# Nanobody swaps against a Nitrospira PilZ domain-containing protein

This site asks a binder to cover exposed hydrophobic side chains while accommodating the charges around them. The target, a PilZ domain-containing protein from Nitrospira, presents strands that mix aromatic, aliphatic and charged residues, flanked by acidic loops.

Target sequence: MGHASKFVIRTYHRIPVRCALYYMGGEFLGKGTVMNLSRNGFRVLGDHQVVPGMQLVVRLSLPDKDEPVEIQRVVVRWVRGLLFGAKVVTMSPEGEDRIGNFLSSRLRAYCAST

Starting nanobody: ELQLVESGGGLVQAGGSLTVSCAASGDISSFLIMGWSRQAPGKERELVAEIYIDGEAFYADTVKGRFTISRDNAKNTLYLQMNSLKPEDTAMYYCAAITVRGGRLVRHWGQGTQVTVSG

Folding the sequences together gives this model.
Amino acid sequence: MGHASKFVIRTYHRIPVRCALYYMGGEFLGKGTVMNLSRNGFRVLGDHQVVPGMQLVVRLSLPDKDEPVEIQRVVVRWVRGLLFGAKVVTMSPEGEDRIGNFLSSRLRAYCAST
Amino acid sequence: ELQLVESGGGLVQAGGSLTVSCAASGDISSFLIMGWSRQAPGKERELVAEIYIDGEAFYADTVKGRFTISRDNAKNTLYLQMNSLKPEDTAMYYCAAITVRGGRLVRHWGQGTQVTVSG
């Protein structure tokens, strides 16, 4: 059994987090909390209504530094009131590294505590 | 068309304070993000601070605690209060306004104002 199948199963696994974010579409600024995060998507409890299919720019706060990660384009996949799920469409290599390092750090800390 | 004009730069002694300003030709209350970046001789332009339309701000680590960004929508002006200045703060300071167009952030820059900190 391949190691690749374990990683693929886990690459979309959402990790519970509490990260602040801003999301912007056209003329509005939404503010919210990321409730879970993976390399390709996240769940947000926000303060501004969105609709499925809406494209957003996201600024995600991570603890490694004060400057947020800019996710140049996400698409809203589903909405339940002010809770929504988004899929990452476009992100810089630097943003990918910061999110990847954050997720890896949380997995290492979790494993070390058990 | 948006025009951003920085002012207030100059020569200041290390440990001193200075405020730079950015006057906008359009209403700044519609810009979701405004900010300051700087470029020292021989270096790349770096982010200094940004402020969201809701008043929340973030800062580069090198200036956090010493600089304060603010915006005055009534005066159509963005400010950067710089305290405890150091020679390494010497740079051309650029104002930026950020809009969203077609689902992407678009940055609009000013021409800059020079800040020189002498030790």

All structures and binding changes here are computed predictions, not experimental observations. Numbering runs sequentially along each chain rather than by an antibody scheme. Every swap is in the binder, and each trial modifies the current lead, initially the starting nanobody.

## CDR2 and CDR3 across the site

Trial 1 combines F58->N in CDR2 with R104->G and L105->E in CDR3. F58 rests on target D66, E67 and P68, R104 grazes target V57, and L105 lies against target V57 and E70. In this variant, the predicted bond with the target is far weaker than in the current lead. No reliable pose emerges. Losing hydrophobic cover and placing an acid near E70 could both hurt, but the swaps cannot be judged separately.

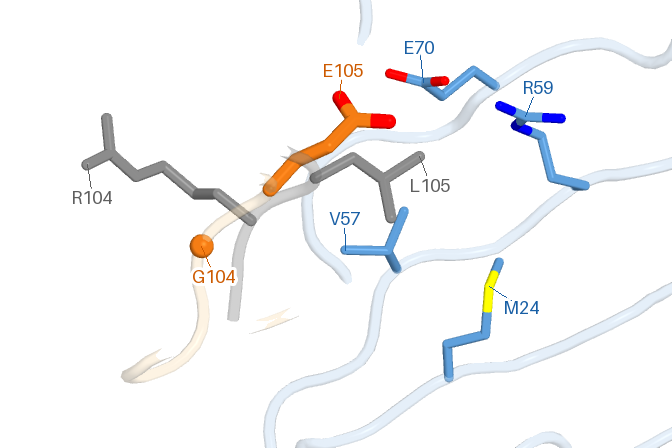
L105->E and R104->G overlaid on the earlier pose near target M24, V57, R59 and E70, with old side chains gray, new ones orange and target residues blue. Here and below, any dashes link polar atoms that lie close in one sampled model; the text follows the consensus of the predictions, so the two can differ.

Trial 2 makes I53->R and A57->I in CDR2 and T99->R in CDR3. I53 touches target L29, while the other two have no steady partner. By the model's reckoning, the variant is a stronger binder, and it becomes the current lead. R53 keeps the L29 contact and hydrogen-bonds to the backbone of target E27, whereas I57 and R99 make no lasting contact. The new bond may explain the gain, although no swap is isolated. Elsewhere, binder Y59 loses its backbone hydrogen bond to target D66, and like charges draw close: binder D61 to target D66, and binder R104 to target R73.

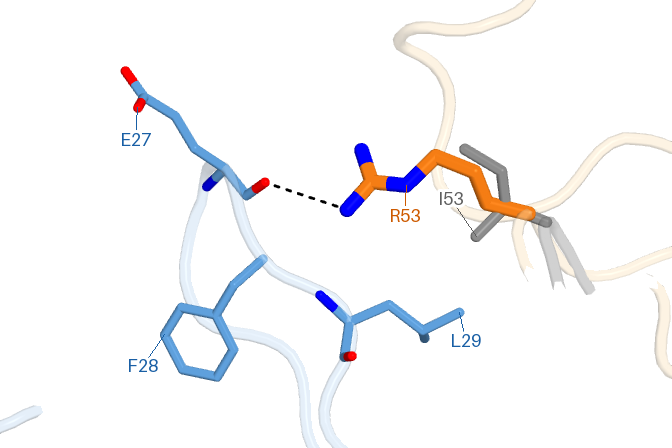
I53->R with target E27, F28 and L29.

Trial 3 joins Y52->S and D54->L in CDR2 with G102->W in CDR3. Y52 sits against target Y22 and L29 and hydrogen-bonds to target R59. D54 also touches Y22 and L29, with a hydrogen bond to Y22, and the G102 backbone bonds to target R73. With these swaps, predicted binding comes out far weaker than for the current lead. The binder cannot be placed with confidence. Stripping aromatic packing and polar partners from CDR2 is a plausible cause, though the bulky tryptophan may contribute.

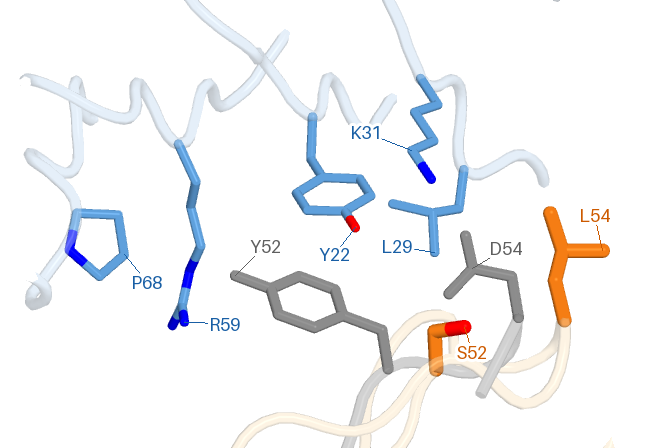
Y52->S and D54->L with target Y22, L29, K31 and R59.

## CDR2 beside target Y22

Trial 4 makes Y52->E alone, replacing the tyrosine that meets target Y22, L29 and R59. Modelled binding deteriorates sharply after the swap, so the current lead stays. There is no dependable pose to inspect. Glutamate could in principle pair with R59, but it is probably a poor substitute for a ring lying on Y22 and L29.

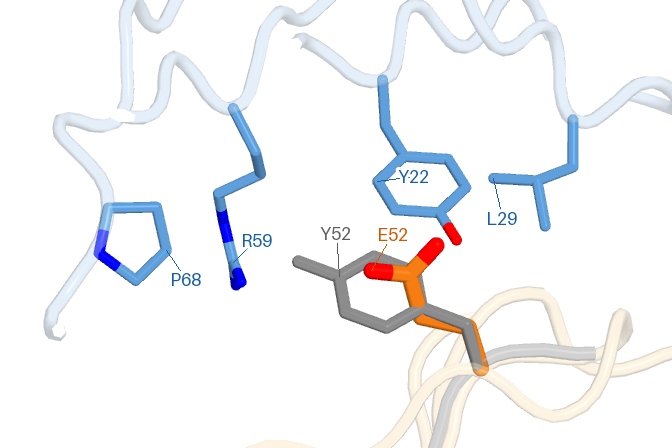
Y52->E overlaid on the earlier pose, with target Y22, L29, R59 and P68.

Trial 5 tests E56->N in CDR2, where the glutamate leans on target Y22 and forms a salt bridge with target K31. The variant is a keeper: it is predicted to bind better and becomes the current lead. N56 gives up those contacts for a hydrogen bond to Y22, and binder R53 comes off target L29. A short neutral amide may suit the tyrosine better, and an exposed salt bridge is often worth little because water competes for both charges.

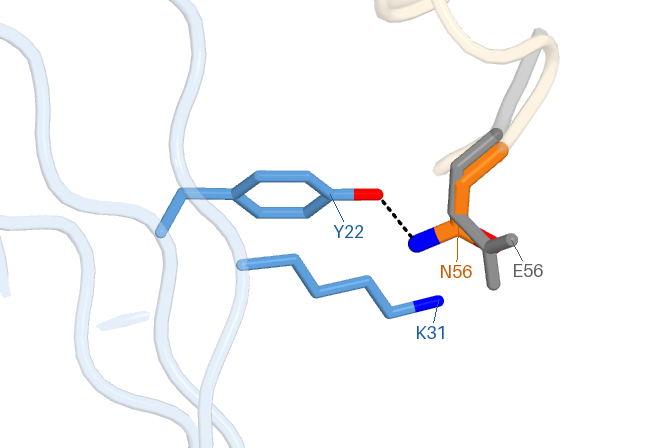
E56->N with target Y22 and K31.

Trial 6 tries Y52->V, removing the ring on target Y22 and L29 and the hydroxyl available to target R59. Checked in silico, it looks like a major downgrade from the current lead. Valine still touches Y22 and L29, and binder R53 regains L29, but the hydrogen bond to R59 is gone. A small hydrophobic side chain apparently does only part of tyrosine's job.

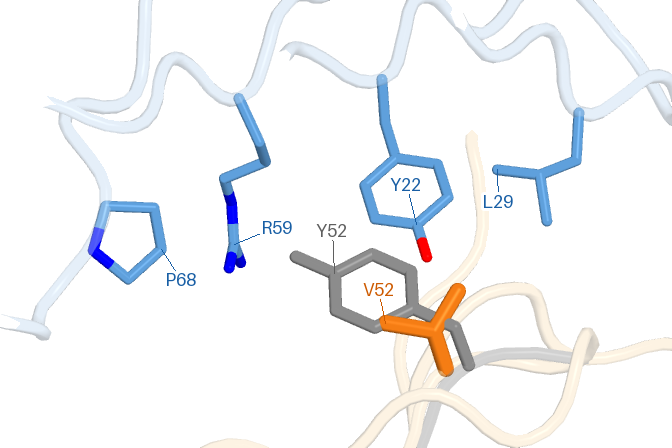
Y52->V with target Y22, L29, R59 and P68.

## Near target R73 and R59

Trial 7 introduces G103->K in CDR3, where glycine only brushes target V57, Q72 and R73. In this variant, the computed bond with the target is much weaker than in the current lead. K103 reaches target Q55 and neighboring contacts shift: binder V100 leaves target G25, while binder I33 and L47 meet target R59 and E67, respectively. These contacts do not explain so large a loss. The loop may need glycine's small size or flexibility.

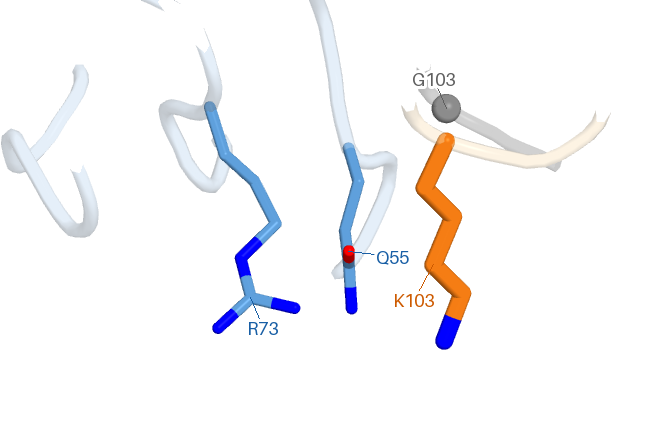
G103->K with target Q55 and R73.

Trial 8 makes Y52->M, exchanging the CDR2 tyrosine on target Y22, L29 and R59 for a flexible hydrophobic chain. By the model's reckoning, this is a far weaker binder than the current lead. Methionine retains Y22 and L29, and binder N56 settles against Y22, but position 52 no longer engages R59. Greater length than valine seems not to replace tyrosine's ring and hydroxyl.

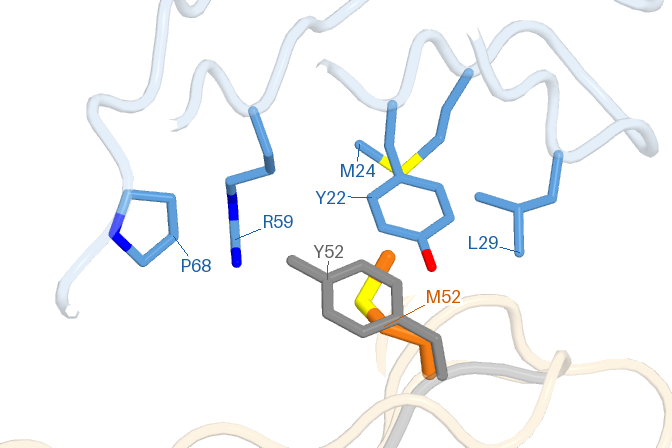
Y52->M with target Y22, M24, L29 and R59.

Trial 9 tests R104->Y in CDR3, where the arginine sits near the equally positive target R73. With this swap, predicted binding comes out about equal to the current lead, which keeps R104. The tyrosine lies against R73 and hydrogen-bonds to it. That looks like better chemistry, and the contacts do not explain why it brings no gain.

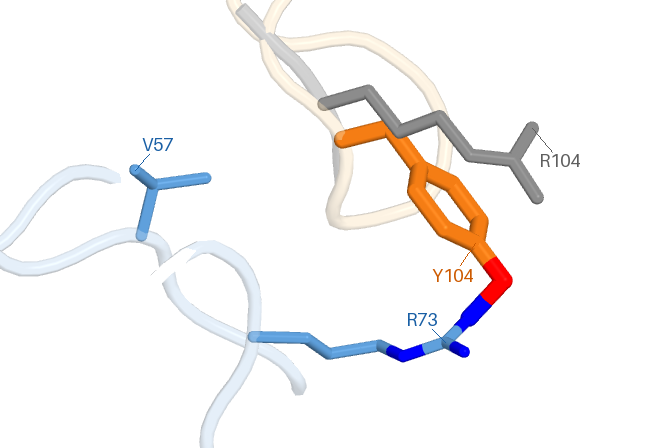
R104->Y with target V57 and R73.

## CDR1 and the flanks of CDR2

Trial 10 combines L32->Y and I33->V in CDR1 with R53->L in CDR2. L32 touches target M24 and L29, I33 skims target M24 and R59, and R53 bonds to the backbone of target E27. Predicted binding deteriorates greatly, and the current lead is unchanged. Y32 covers target M24, F28 and L29 and hydrogen-bonds to the backbone of G25, G26 and F28, while V33 remains marginal. However, L53 lacks the E27 bond and binder Y52 loses L29. Those losses may outweigh the new bonds, though no single swap can be blamed.

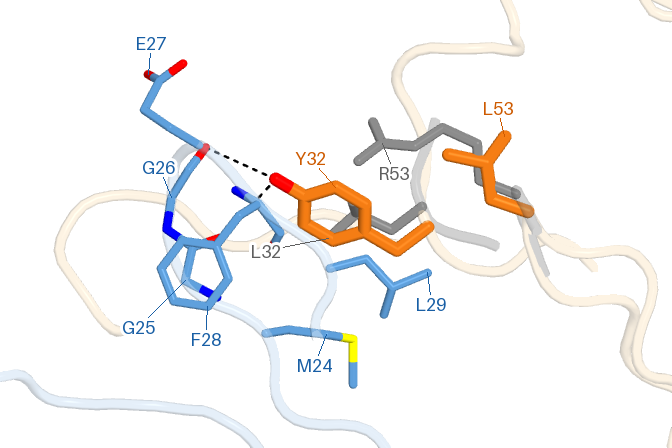
L32->Y and R53->L with the target stretch from M24 to L29.

Trial 11 makes I57->A, restoring the starting residue at a CDR2 position with no steady target contact. This variant is one to keep, with better predicted binding, and becomes the current lead. Alanine has no regular partner either, but binder Y59 recovers its backbone bond to target D66, and binder D61 moves away from that acid. Binder L47 and Y52 also pack against target E67 and R59, respectively. The effect is probably indirect, with the smaller residue letting its neighbors seat better.

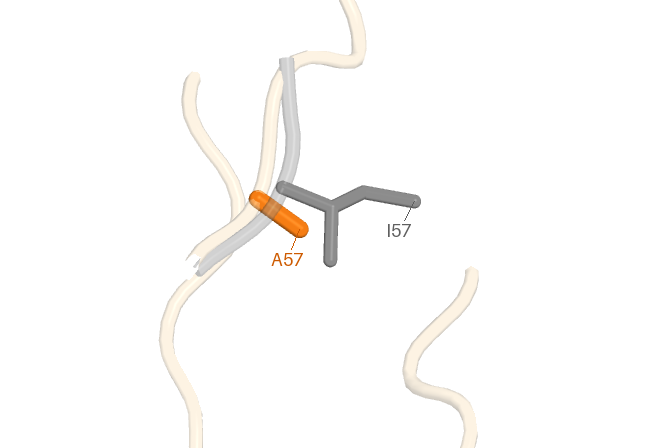
I57->A, with no target residue near enough to draw.

## The strands around target R59

Trial 12 brings together E50->I and Y52->F in CDR2 and G103->H in CDR3. E50 forms a salt bridge with target R59, Y52 lies on target Y22, L29 and R59, and G103 lightly touches target V57, Q72 and R73. In this variant, the modelled bond with the target is far weaker than in the current lead. No trustworthy pose results. R59 losing its acidic partner may matter, as may replacing the glycine, so this trial cannot show whether phenylalanine alone would serve at 52.

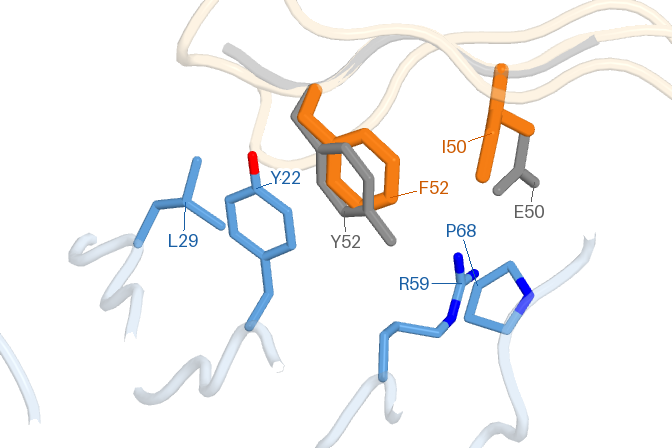
Y52->F and E50->I overlaid on the earlier pose, with target Y22, L29, R59 and P68.

Trial 13 tries L105->F in CDR3, where leucine rests on target V57 and E70. The model rates the variant a weaker binder than the current lead. Phenylalanine keeps both partners and adds target M24 and R59, so lost packing at this position is not the explanation. The rigid ring may fit this spot less comfortably than leucine.

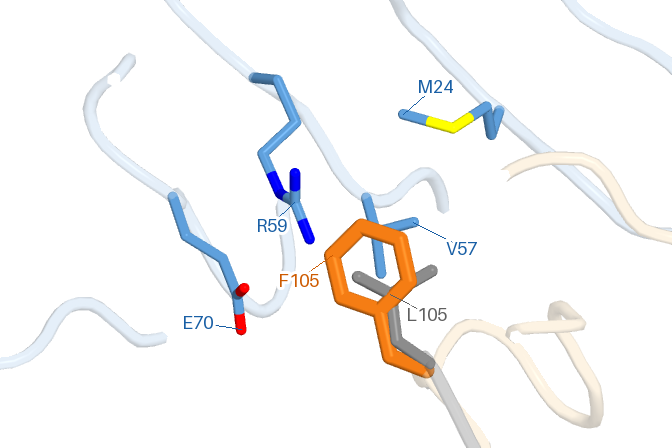
L105->F with target M24, V57, R59 and E70.

Trial 14 makes Y52->I in CDR2, replacing the ring that spans target Y22, L29 and R59. With this swap, computed binding comes out far weaker than for the current lead. Isoleucine holds Y22 and L29 but misses R59, and binder Y59 loses its bond to target D66. Binder I33 picks up R59 and binder R53 picks up L29, apparently without compensating. As with valine and methionine, an aliphatic chain seems unable to bridge this patch.

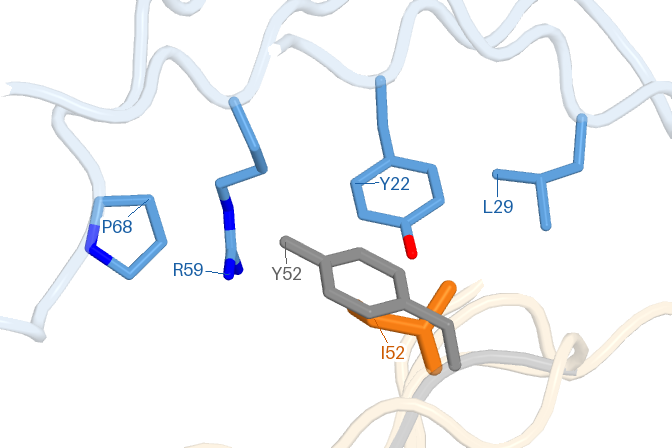
Y52->I with target Y22, L29, R59 and P68.

## The target's acidic loops

Trial 15 combines L32->F in CDR1, F58->L in CDR2 and L105->V in CDR3. L32 contacts target M24 and F28, F58 covers target D66, E67 and P68, and L105 meets target V57 and E70. Predicted binding deteriorates steeply relative to the current lead. F32 spreads onto target G25, E27 and L29 as well, but L58 retains only P68 and V105 only V57. Binder R53 and Y59 also lose their hydrogen bonds to the target. Thinner packing at 58 and 105 is one likely contributor, though the effects are entangled.

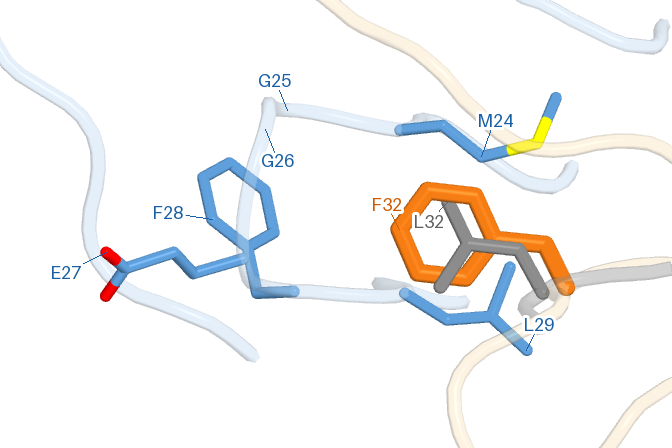
L32->F with the target stretch from M24 to L29.

Trial 16 tests Y59->V in CDR2, where tyrosine makes a backbone hydrogen bond to target D66. The prediction is no gain and no loss, so the current lead stays. Valine only grazes D66, which suggests that neither this bond nor the ring is essential by itself.

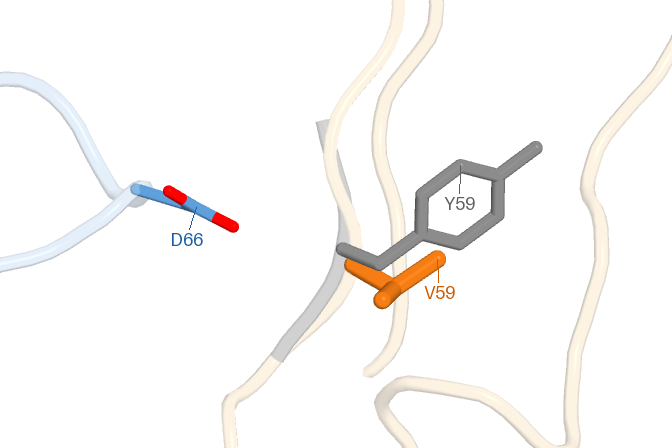
Y59->V with target D66.

## The whole interface

The best design overall is the lead from trial 11. It carries I53->R, E56->N and T99->R, and is predicted to bind far better than the starting nanobody.

Final sequence: ELQLVESGGGLVQAGGSLTVSCAASGDISSFLIMGWSRQAPGKERELVAEIYRDGNAFYADTVKGRFTISRDNAKNTLYLQMNSLKPEDTAMYYCAAIRVRGGRLVRHWGQGTQVTVSG

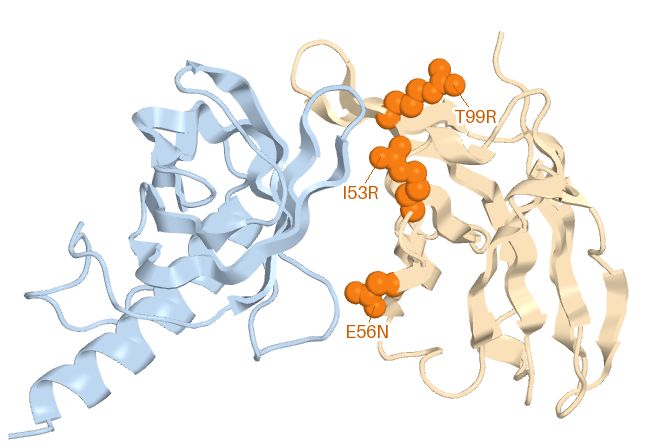
The final complex, with the target pale blue, the binder pale orange and side chains that differ from the start as orange spheres.

The predictions favor an interface centered on CDR2, above all a tyrosine at 52 spanning target Y22, L29 and R59. Around it, the best design has an acid at 50 for target R59, short polar residues at 54 and 56 for target Y22, and an arginine at 53 reaching the backbone of target E27. F58 covers the target loop from D66 to P68. Of these neighbors, only 56 is tested alone, and there asparagine beats glutamate.

Beyond CDR2, binder L32, I33 and V100 cover target M24, and L105 rests on target V57 and E70. Binder K64 and R107 pair with target D66 and E70, respectively. The predictions prefer small residues at 57 (alanine) and 103 (glycine), and tolerate valine at 59 and tyrosine at 104. They disfavor aliphatic or acidic residues at 52, lysine at 103 and phenylalanine at 105, even where a swap adds contacts.